Designing a minibinder against the regulatory protein RecX from Zetaproteobacteria

Target: MRLQALNKEQLAAYSYAVRLLSQREFNTREMRERLAARDYDEAIVDVVIRQLKSDNYLSEQRYAEAFLRSRMKRGEAPWLAAQKARQKGAESSALQAALAELSEDYDDEQACRELLDQRDPGGIRFEEERVWQRQARFLRNKGHNSATILRVLKQR

Starting binder: DLLELKIALFAVHAAIYVRQARANGGSEDDIKKIKSLAKEKSSKLKSAAASISSDDDDDELNEAFFKLDKEFRKEAKEVMK

Computed backbone of the complex, before any changes:
């Protein structure tokens, strides 16, 4: 909590970062990119990021948890959500911890059933191969494995 | 200015706590309490700033902020229990 240790330019960068963090969680790479896009020197960015982490305004753990929760709420399988989080710059150990916690009670079949119920209320059986394949592709695009998809689709 | 930044920090921390509370199924009452706490600490900091001489006073403002920030973090964690 030592804002008085920051010079004028560091405080400007810190203030800009604070406004971003008021809107959502960020990972370190993304915050660095945003500060660099505002033309702050790398030395300034390093100090500001260190201070934001020390003050707990920037957290790799909170970013990973928020990203995974958001994607899983939309029906994505946890492993696909985690792969996307890594591509966005989520820190590996924070992501692994968040994935382990959020996957603890995860039921892949139930997640697939819920997605299908949203798309096909009433559970109408698929007589056309084209419709059946479309639903299978949708579930596969959400990251669900083929064995689970097949099982869920046969049960409808 | 430093006062405005410190007030913004209460707002940022409140936003972080609100996002966490919503993610964990927290009540709208809990969210209202967190926002009210941030507003209270901001008001107390403004009052402290008004009674500080402008010349000497980044140190005094920083100490006032530090105390209020510790209180906010403690009180907000209690709301989210």
């Amino acid at each position: 909590m030592r804002l008085q240790a920051l010079n004028k330019e560091q405080l400007a960068a810190y203030s800009y970062a604070v406004r971003l963090l008021s809107q959502r969680e960020f990972n370190t790479r993304e915050m660095r990119e945003r500060l660099a896009a505002r033309d702050y020197d790398e030395a300034i960015v390093d100090v500001v990021i260190r201070q934001l982490k020390s003050d707990n305004y920037l957290s790799e753990q909170r970013y990973a948890e928020a990203f995974l929760r958001s994607r899983m709420k939309r029906g994505e399988a946890p492993w696909l959500a985690a792969q996307k989080a890594r591509q966005k710059g989520a820190e590996s150990s924070a992501l692994q911890a968040a994935l382990a916690e959020l996957s603890e009670d995860y039921d892949d079949e139930q997640a697939c059933r819920e997605l299908l119920d949203q798309r096909d209320p009433g559970g109408i059986r698929f007589e056309e191969e084209r419709v059946w394949q479309r639903q299978a592709r949708f579930l596969r695009n959400k990251g669900h494995n083929s064995a689970t998809i097949l099982r869920v689709l046969k049960q409808r | 200015d430093l006062l405005e930044l410190k007030i913004a920090l209460f707002a940022v921390h409140a936003a972080i706590y609100v996002r966490q509370a919503r993610a964990n199924g927290g009540s709208e009452d809990d969210i209202k309490k967190i926002k009210s706490l941030a507003k209270e600490k901001s008001s107390k900091l403004k009052s402290a700033a008004a009674s500080i001489s402008s010349d000497d006073d980044d140190d005094e403002l920083n100490e006032a902020f530090f105390k209020l920030d510790k209180e906010f973090r403690k009180e907000a964690k209690e709301v989210m229990k």

All structures and effects on binding described here come from computed models of the complex, not from measurements.

1. What does the substitution R19T do to the binder? R19, in the binder's first helix, forms a salt bridge with target E25, lies against target R24 and hydrogen-bonds to the backbone of target L21. Predicted binding is much weaker with threonine, so the starting design stays. The variant cannot be placed reliably on the target, probably because a short, neutral side chain offers neither arginine's reach nor its charge.

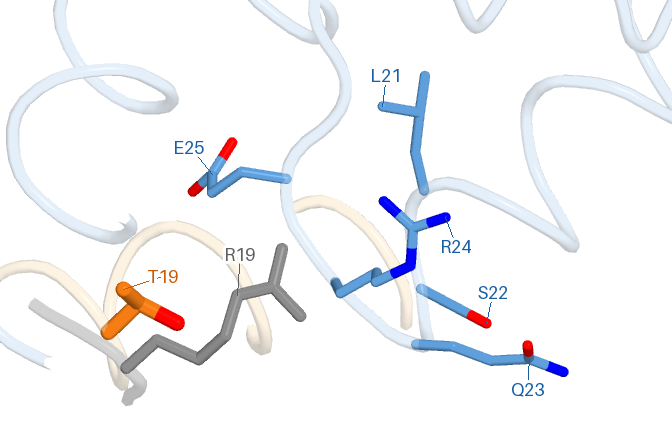
Binder R19T is laid onto the earlier pose near target L21, R24 and E25, with the old side chain gray, the new one orange and target residues blue. In every panel, a dashed line is a polar contact in that particular model; the description keeps to bonds found in a majority of the models.

2. How does the design respond to D69M in its third helix? Binder D69 only grazes target M1 and Y57. Predicted binding is stronger, and this becomes the best design so far. M69 has no stable target contact, but binder H13 gains a hydrogen bond to target Y57. Meanwhile binder L9 loses its packing with target Y14, binder N62 its packing with target Q4, and binder R73 its hydrogen bond to the backbone of target D55. The benefit may be indirect, through removing a charge at the interface's edge.

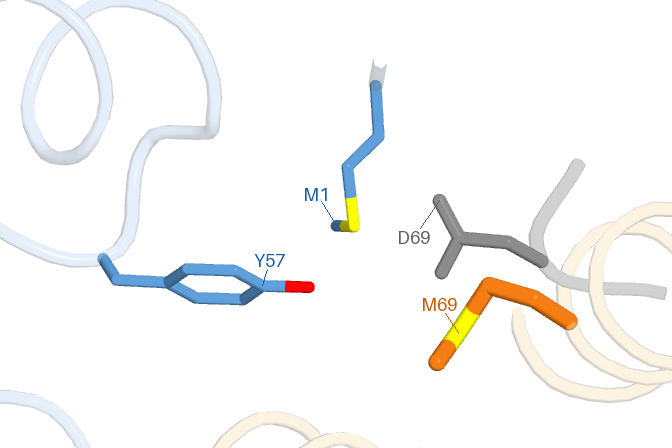
Binder D69M is shown with target M1 and Y57.

3. Does F66A change the prediction? Binder F66, also in the third helix, has no lasting contact with the target. Predicted binding is about the same, and the substitution is not kept. Alanine makes no lasting contact either, which suggests that the aromatic ring adds little to this interface.

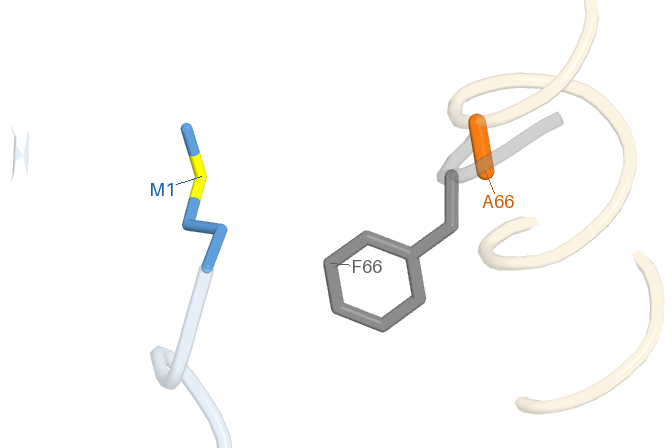
Binder F66A is shown beside target M1.

4. What follows from L2I, which exchanges leucine for its isomer? Binder L2, at the start of the first helix, rests against target L11. Predicted binding is essentially unchanged, and leucine stays. Isoleucine does not maintain the contact, so that bit of packing appears dispensable in this design.

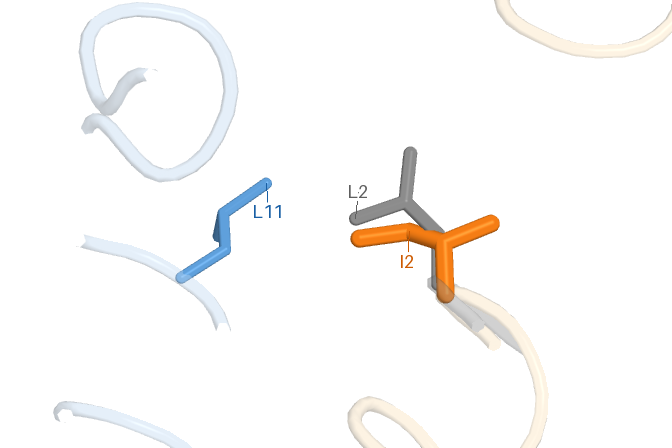
Binder L2I is shown beside target L11.

5. What happens when I16V and N62T are made together? Binder I16, in the first helix, sits against target Y57 and R62, while binder N62, in the third, hydrogen-bonds to target Q4. The pair is expected to hurt greatly and is dropped. No dependable bound arrangement emerges. Both new side chains are shorter and may fail to reach their partners, but this round cannot divide the loss between them.

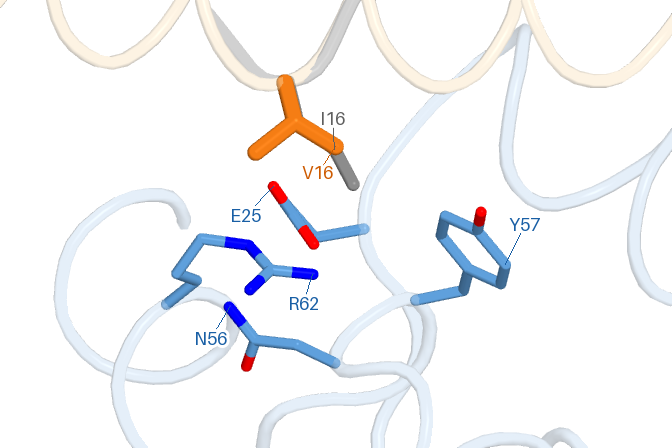
Binder I16V is laid onto the earlier pose near target Y57 and R62.

6. How do two prolines, A8P and F66P, affect the design? Binder A8, in the first helix, just brushes target V18, and binder F66 has no regular partner. Predicted binding is weaker, and neither is kept. P8 holds no stable contact, P66 meets target Q4, and the binder shifts. Its L5 leaves target L3, Y14 and S15, its L2 and L5 meet target K8, and its K6 meets target L11. Proline lacks the backbone hydrogen-bond donor that a helix uses, so distortion of either helix could explain the shift.

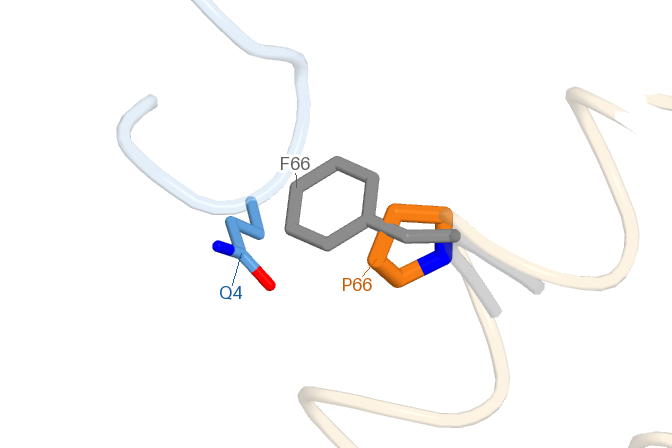
Binder F66P is shown by target Q4, with the old binder laid onto the new pose.

7. What is the effect of A23E? Binder A23, toward the end of the first helix, touches target R69. Glutamate is expected to hurt, so alanine remains. Although one might anticipate a salt bridge with that arginine, the model puts the new carboxylate near target E25. Repulsion between the two negative charges is the likely cost.

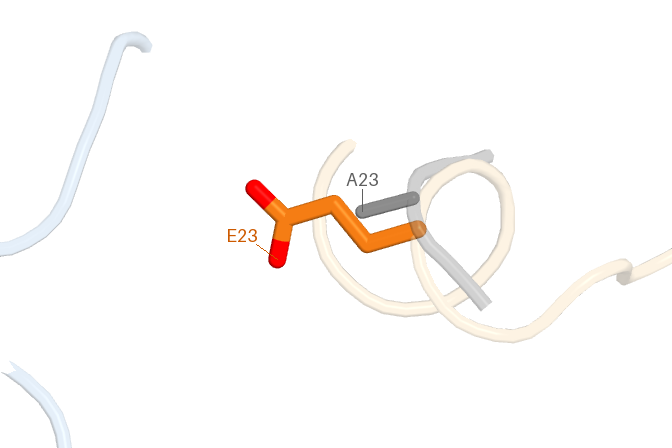
Binder A23E is shown with the old binder laid onto the new pose.

8. How does the one extra carbon of V12I play out? Binder V12, midway along the first helix, nestles among target V18, L21, S22 and Y57. Predicted binding is far weaker, and valine is retained. The variant has no reliable placement. Valine presumably fills this site already, so even a slightly larger side chain may hold the helix away from the target.

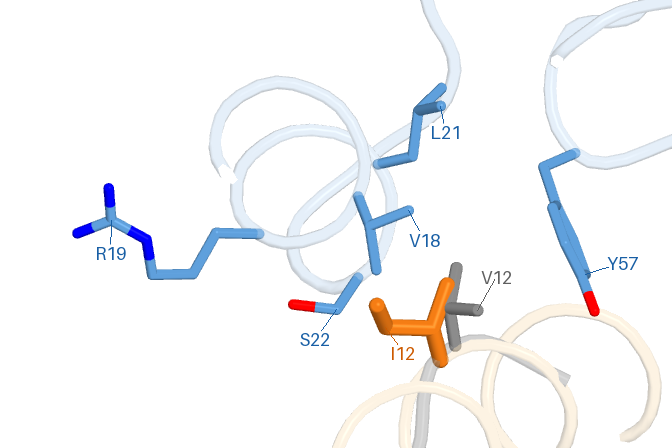
Binder V12I is laid onto the earlier pose among target V18, L21, S22 and Y57.

9. What comes of combining I16V with A23V? Binder I16 contacts target Y57 and R62, and binder A23 contacts target R69. The result is much weaker predicted binding, and both are discarded. The model settles on no trustworthy complex. Since round 5 shares I16V, suspicion falls on lost packing at position 16, though that substitution is not tested alone.

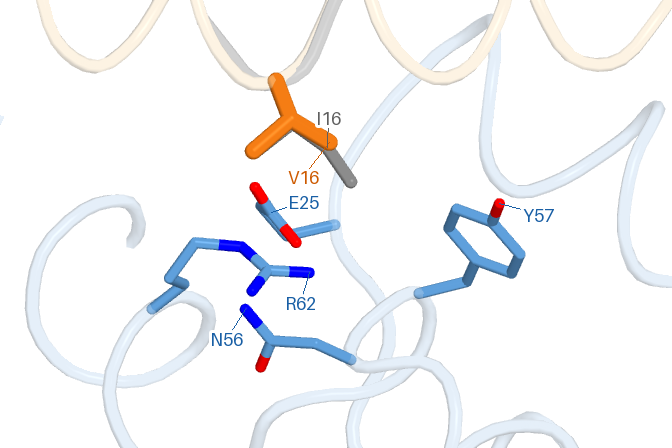
Binder I16V is overlaid on the earlier pose with target E25, N56, Y57 and R62.

10. How does the binder fare with R19A and F66N? Binder R19 engages target L21, R24 and E25, whereas binder F66 has no consistent target contact. Together the substitutions are expected to hurt badly, and the best design so far stands. There is no reliable bound structure to inspect, but rounds 1 and 3 point to the missing arginine as the likelier cause.

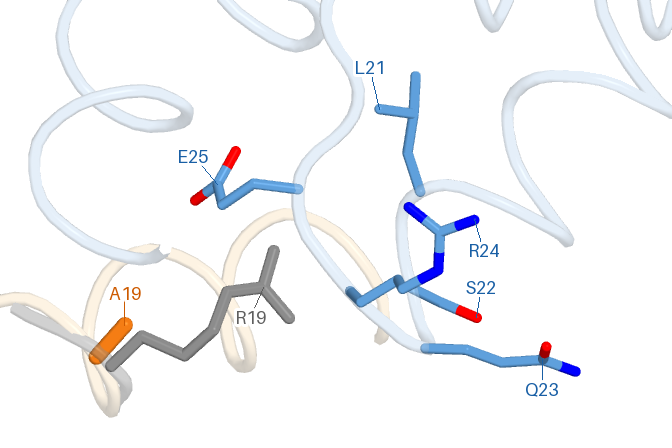
Binder R19A is laid onto the earlier pose near target L21, R24 and E25.

11. What does a large aromatic side chain do in R19Y? Binder R19 bonds to the backbone of target L21, lies along target R24 and E25, and pairs with the charge of E25. Predicted binding is far weaker, so tyrosine is rejected. The variant finds no convincing position. Bulk and a hydroxyl group apparently cannot replace a flexible, positively charged side chain.

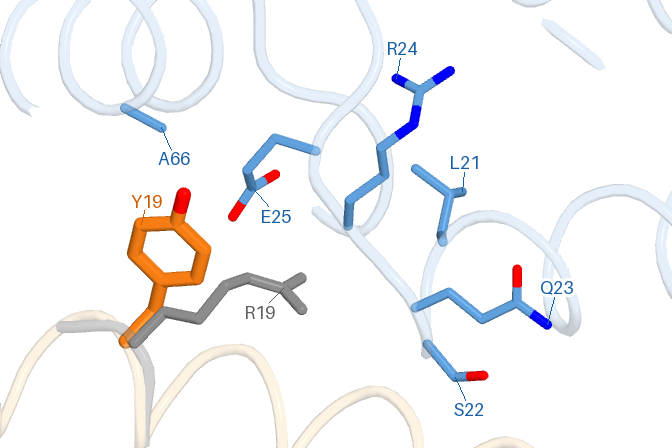
Binder R19Y is laid onto the earlier pose near target L21, R24, E25 and A66.

12. What does R19A do by itself? The binder's arginine again starts out in contact with target L21, R24 and E25. Alanine is expected to hurt severely and is not adopted. The bound arrangement is once more uncertain, plausibly because the salt bridge and packing vanish together. This substitution is enough to account for round 10 without F66N.

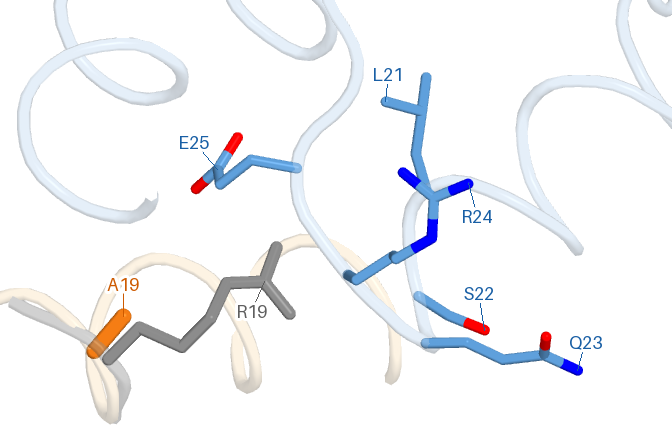
Binder R19A is overlaid on the earlier pose beside target L21 through E25.

13. What results from N62L and F66L in the third helix? Binder N62 hydrogen-bonds to target Q4, while binder F66 lacks a stable partner. Predicted binding is weaker, and the pair is set aside. Neither leucine keeps hold of the target, and binder A15 loses its contact with target S22. Leucine's side chain cannot hydrogen-bond, which makes position 62 the more plausible cause, although the two changes are not separated.

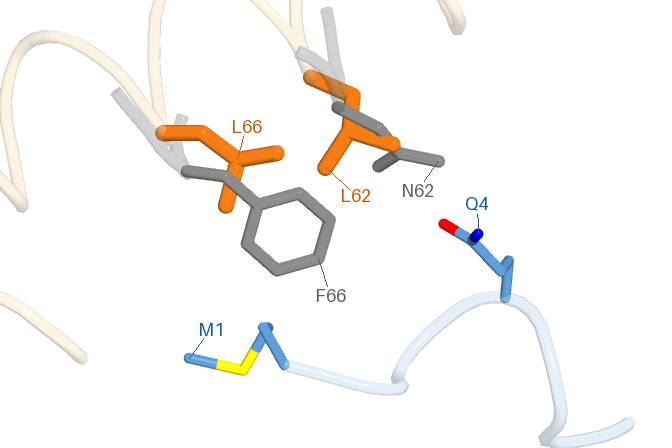
Binder N62L and F66L are shown with target M1 and Q4.

14. What difference does A23F make? Binder A23 offers target R69 only a methyl group. With phenylalanine, predicted binding holds about level, and alanine stays. The ring also lies against target R69, while binder R19 loses its hydrogen bond to the backbone of target L21. There seems to be room here, which supports charge over size as the explanation for round 7.

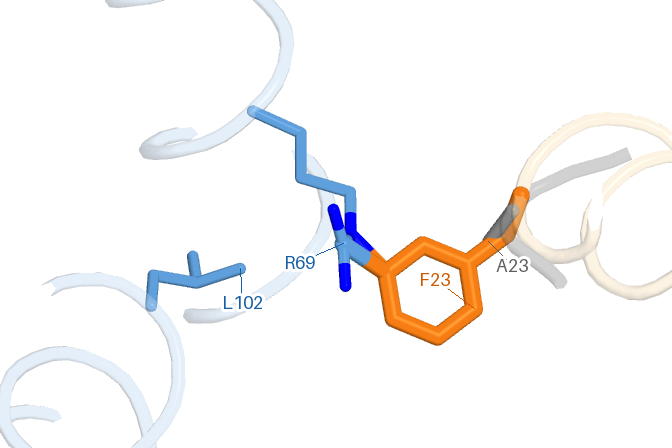
Binder A23F is shown with target R69 and L102.

15. How does the polar substitution I16N turn out? Binder I16 presses against target Y57 and R62. Predicted binding is much weaker, so isoleucine is kept. Asparagine merely grazes target E25. Binder A15 also parts from target S22, and binder R19 loses both its bond to target L21 and its packing with target R24. Isoleucine's nonpolar bulk probably helps seat this whole stretch of helix.

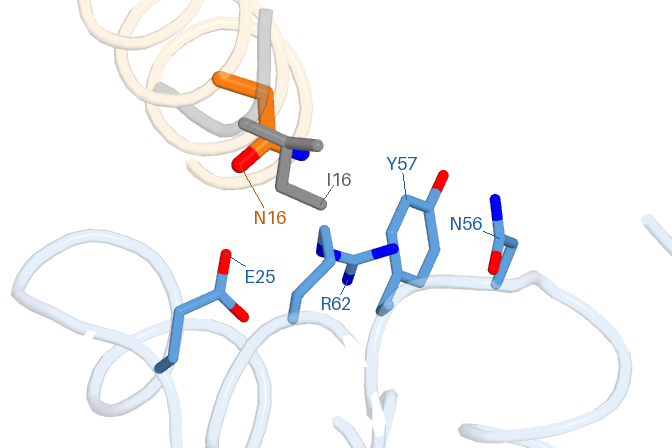
Binder I16N is shown with target E25, N56, Y57 and R62.

16. What do L5K and R19I do together? Binder L5, early in the first helix, touches target L3, Y14, S15 and V18, and binder R19 holds target L21, R24 and E25. The combination is expected to hurt greatly and is abandoned. No credible complex is modelled. Lysine may suit that largely nonpolar patch poorly, but the other replacements of binder R19 suggest that losing arginine would suffice.

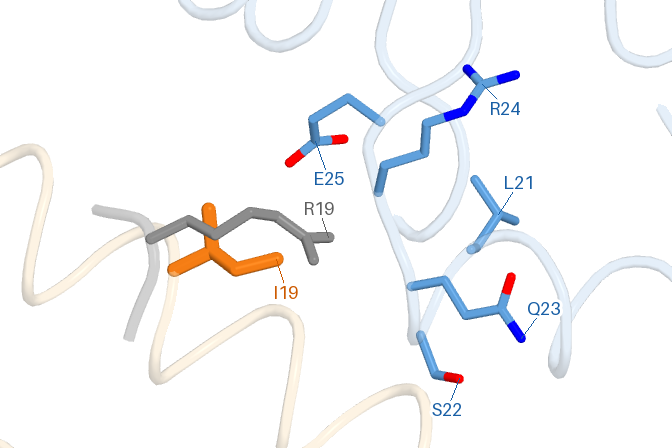
Binder R19I is laid onto the earlier pose near target L21, R24 and E25.

17. Where does H13K leave the design? Binder H13, in the first helix, both leans on target Y57 and hydrogen-bonds to it. Lysine is expected to help, and it joins D69M in the best design so far. K13 touches Y57 without the hydrogen bond. In the third helix, binder D58 now meets target Q4, and binder D59 forms a salt bridge with target R2. Binder A15 and I16 lose contact with target S22 and Y57, respectively. The gain may come from a small resettling that engages the third helix.

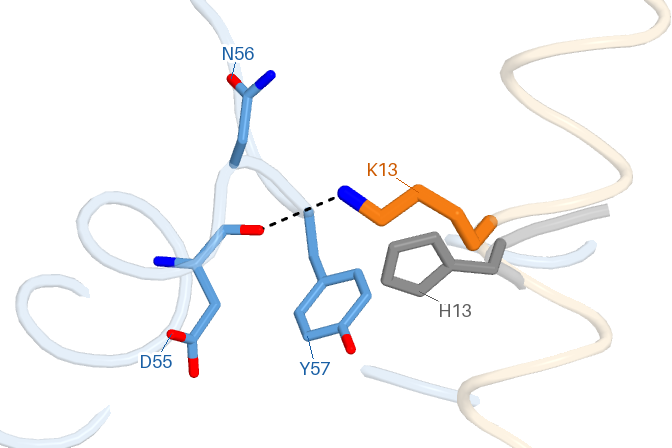
Binder H13K is shown with target D55, N56 and Y57.

18. What happens with L5T and F66Q? Binder L5 now lies among target L3, L11, Y14, S15 and V18, while binder F66 only skims target M1 and R2. Predicted binding is stronger, and both are carried forward. T5 stays against target L11 and Y14 and adds a hydrogen bond to target S15. Q66 just brushes target M1, and binder K13 loses its contact with target Y57. Threonine's new bond is a plausible reason, but a polar residue at position 66 may contribute too, and neither is tested alone.

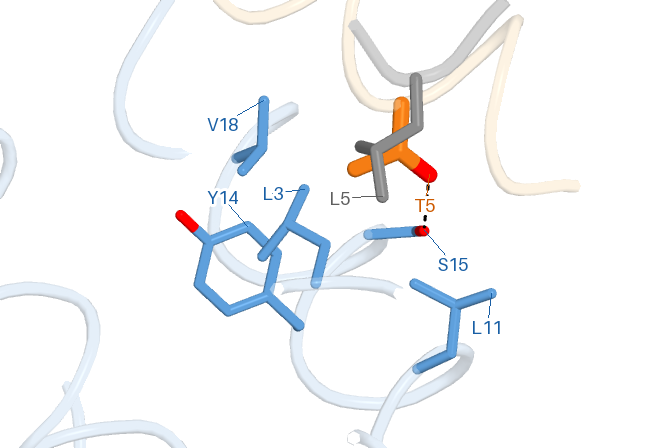
Binder L5T is shown with target L3, L11, Y14, S15 and V18.

The best design overall carries L5T, H13K, F66Q and D69M. Its interface is modelled with confidence, and its predicted binding is much stronger than that of the starting design.

Final binder: DLLETKIALFAVKAAIYVRQARANGGSEDDIKKIKSLAKEKSSKLKSAAASISSDDDDDELNEAFQKLMKEFRKEAKEVMK

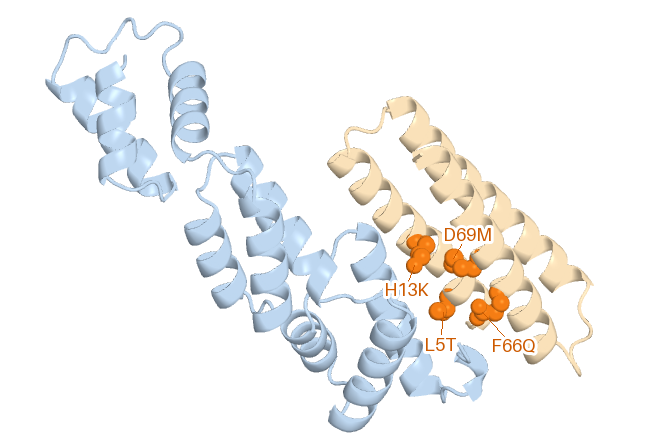
The whole final complex is shown with the target pale blue, the binder pale orange and the side chains that differ from the start as orange spheres.

Against this target, the predictions favor a binder whose first helix carries the interface. They call for arginine at position 19 to pair with target E25 and lie against target R24. They favor valine at 12, fitted among target V18, L21, S22 and Y57, and isoleucine at 16 against target R62. Binder L9 covers target Y14, V18 and Y57, though no alternative is tested. Binder position 5 can take a threonine that both packs and hydrogen-bonds to target S15, at least alongside F66Q, and position 23 accepts alanine or phenylalanine against target R69.

Around that core, the models prefer lysine at binder position 13 and methionine at 69, apparently for indirect reasons, since neither ends with a stable target contact. They disfavor replacing binder R19, enlarging V12, putting a small polar residue at 16 and placing a negative charge at 23 near target E25. On the less certain evidence of paired substitutions, they also disfavor trimming binder I16 to valine, replacing binder N62 and putting prolines into the helices.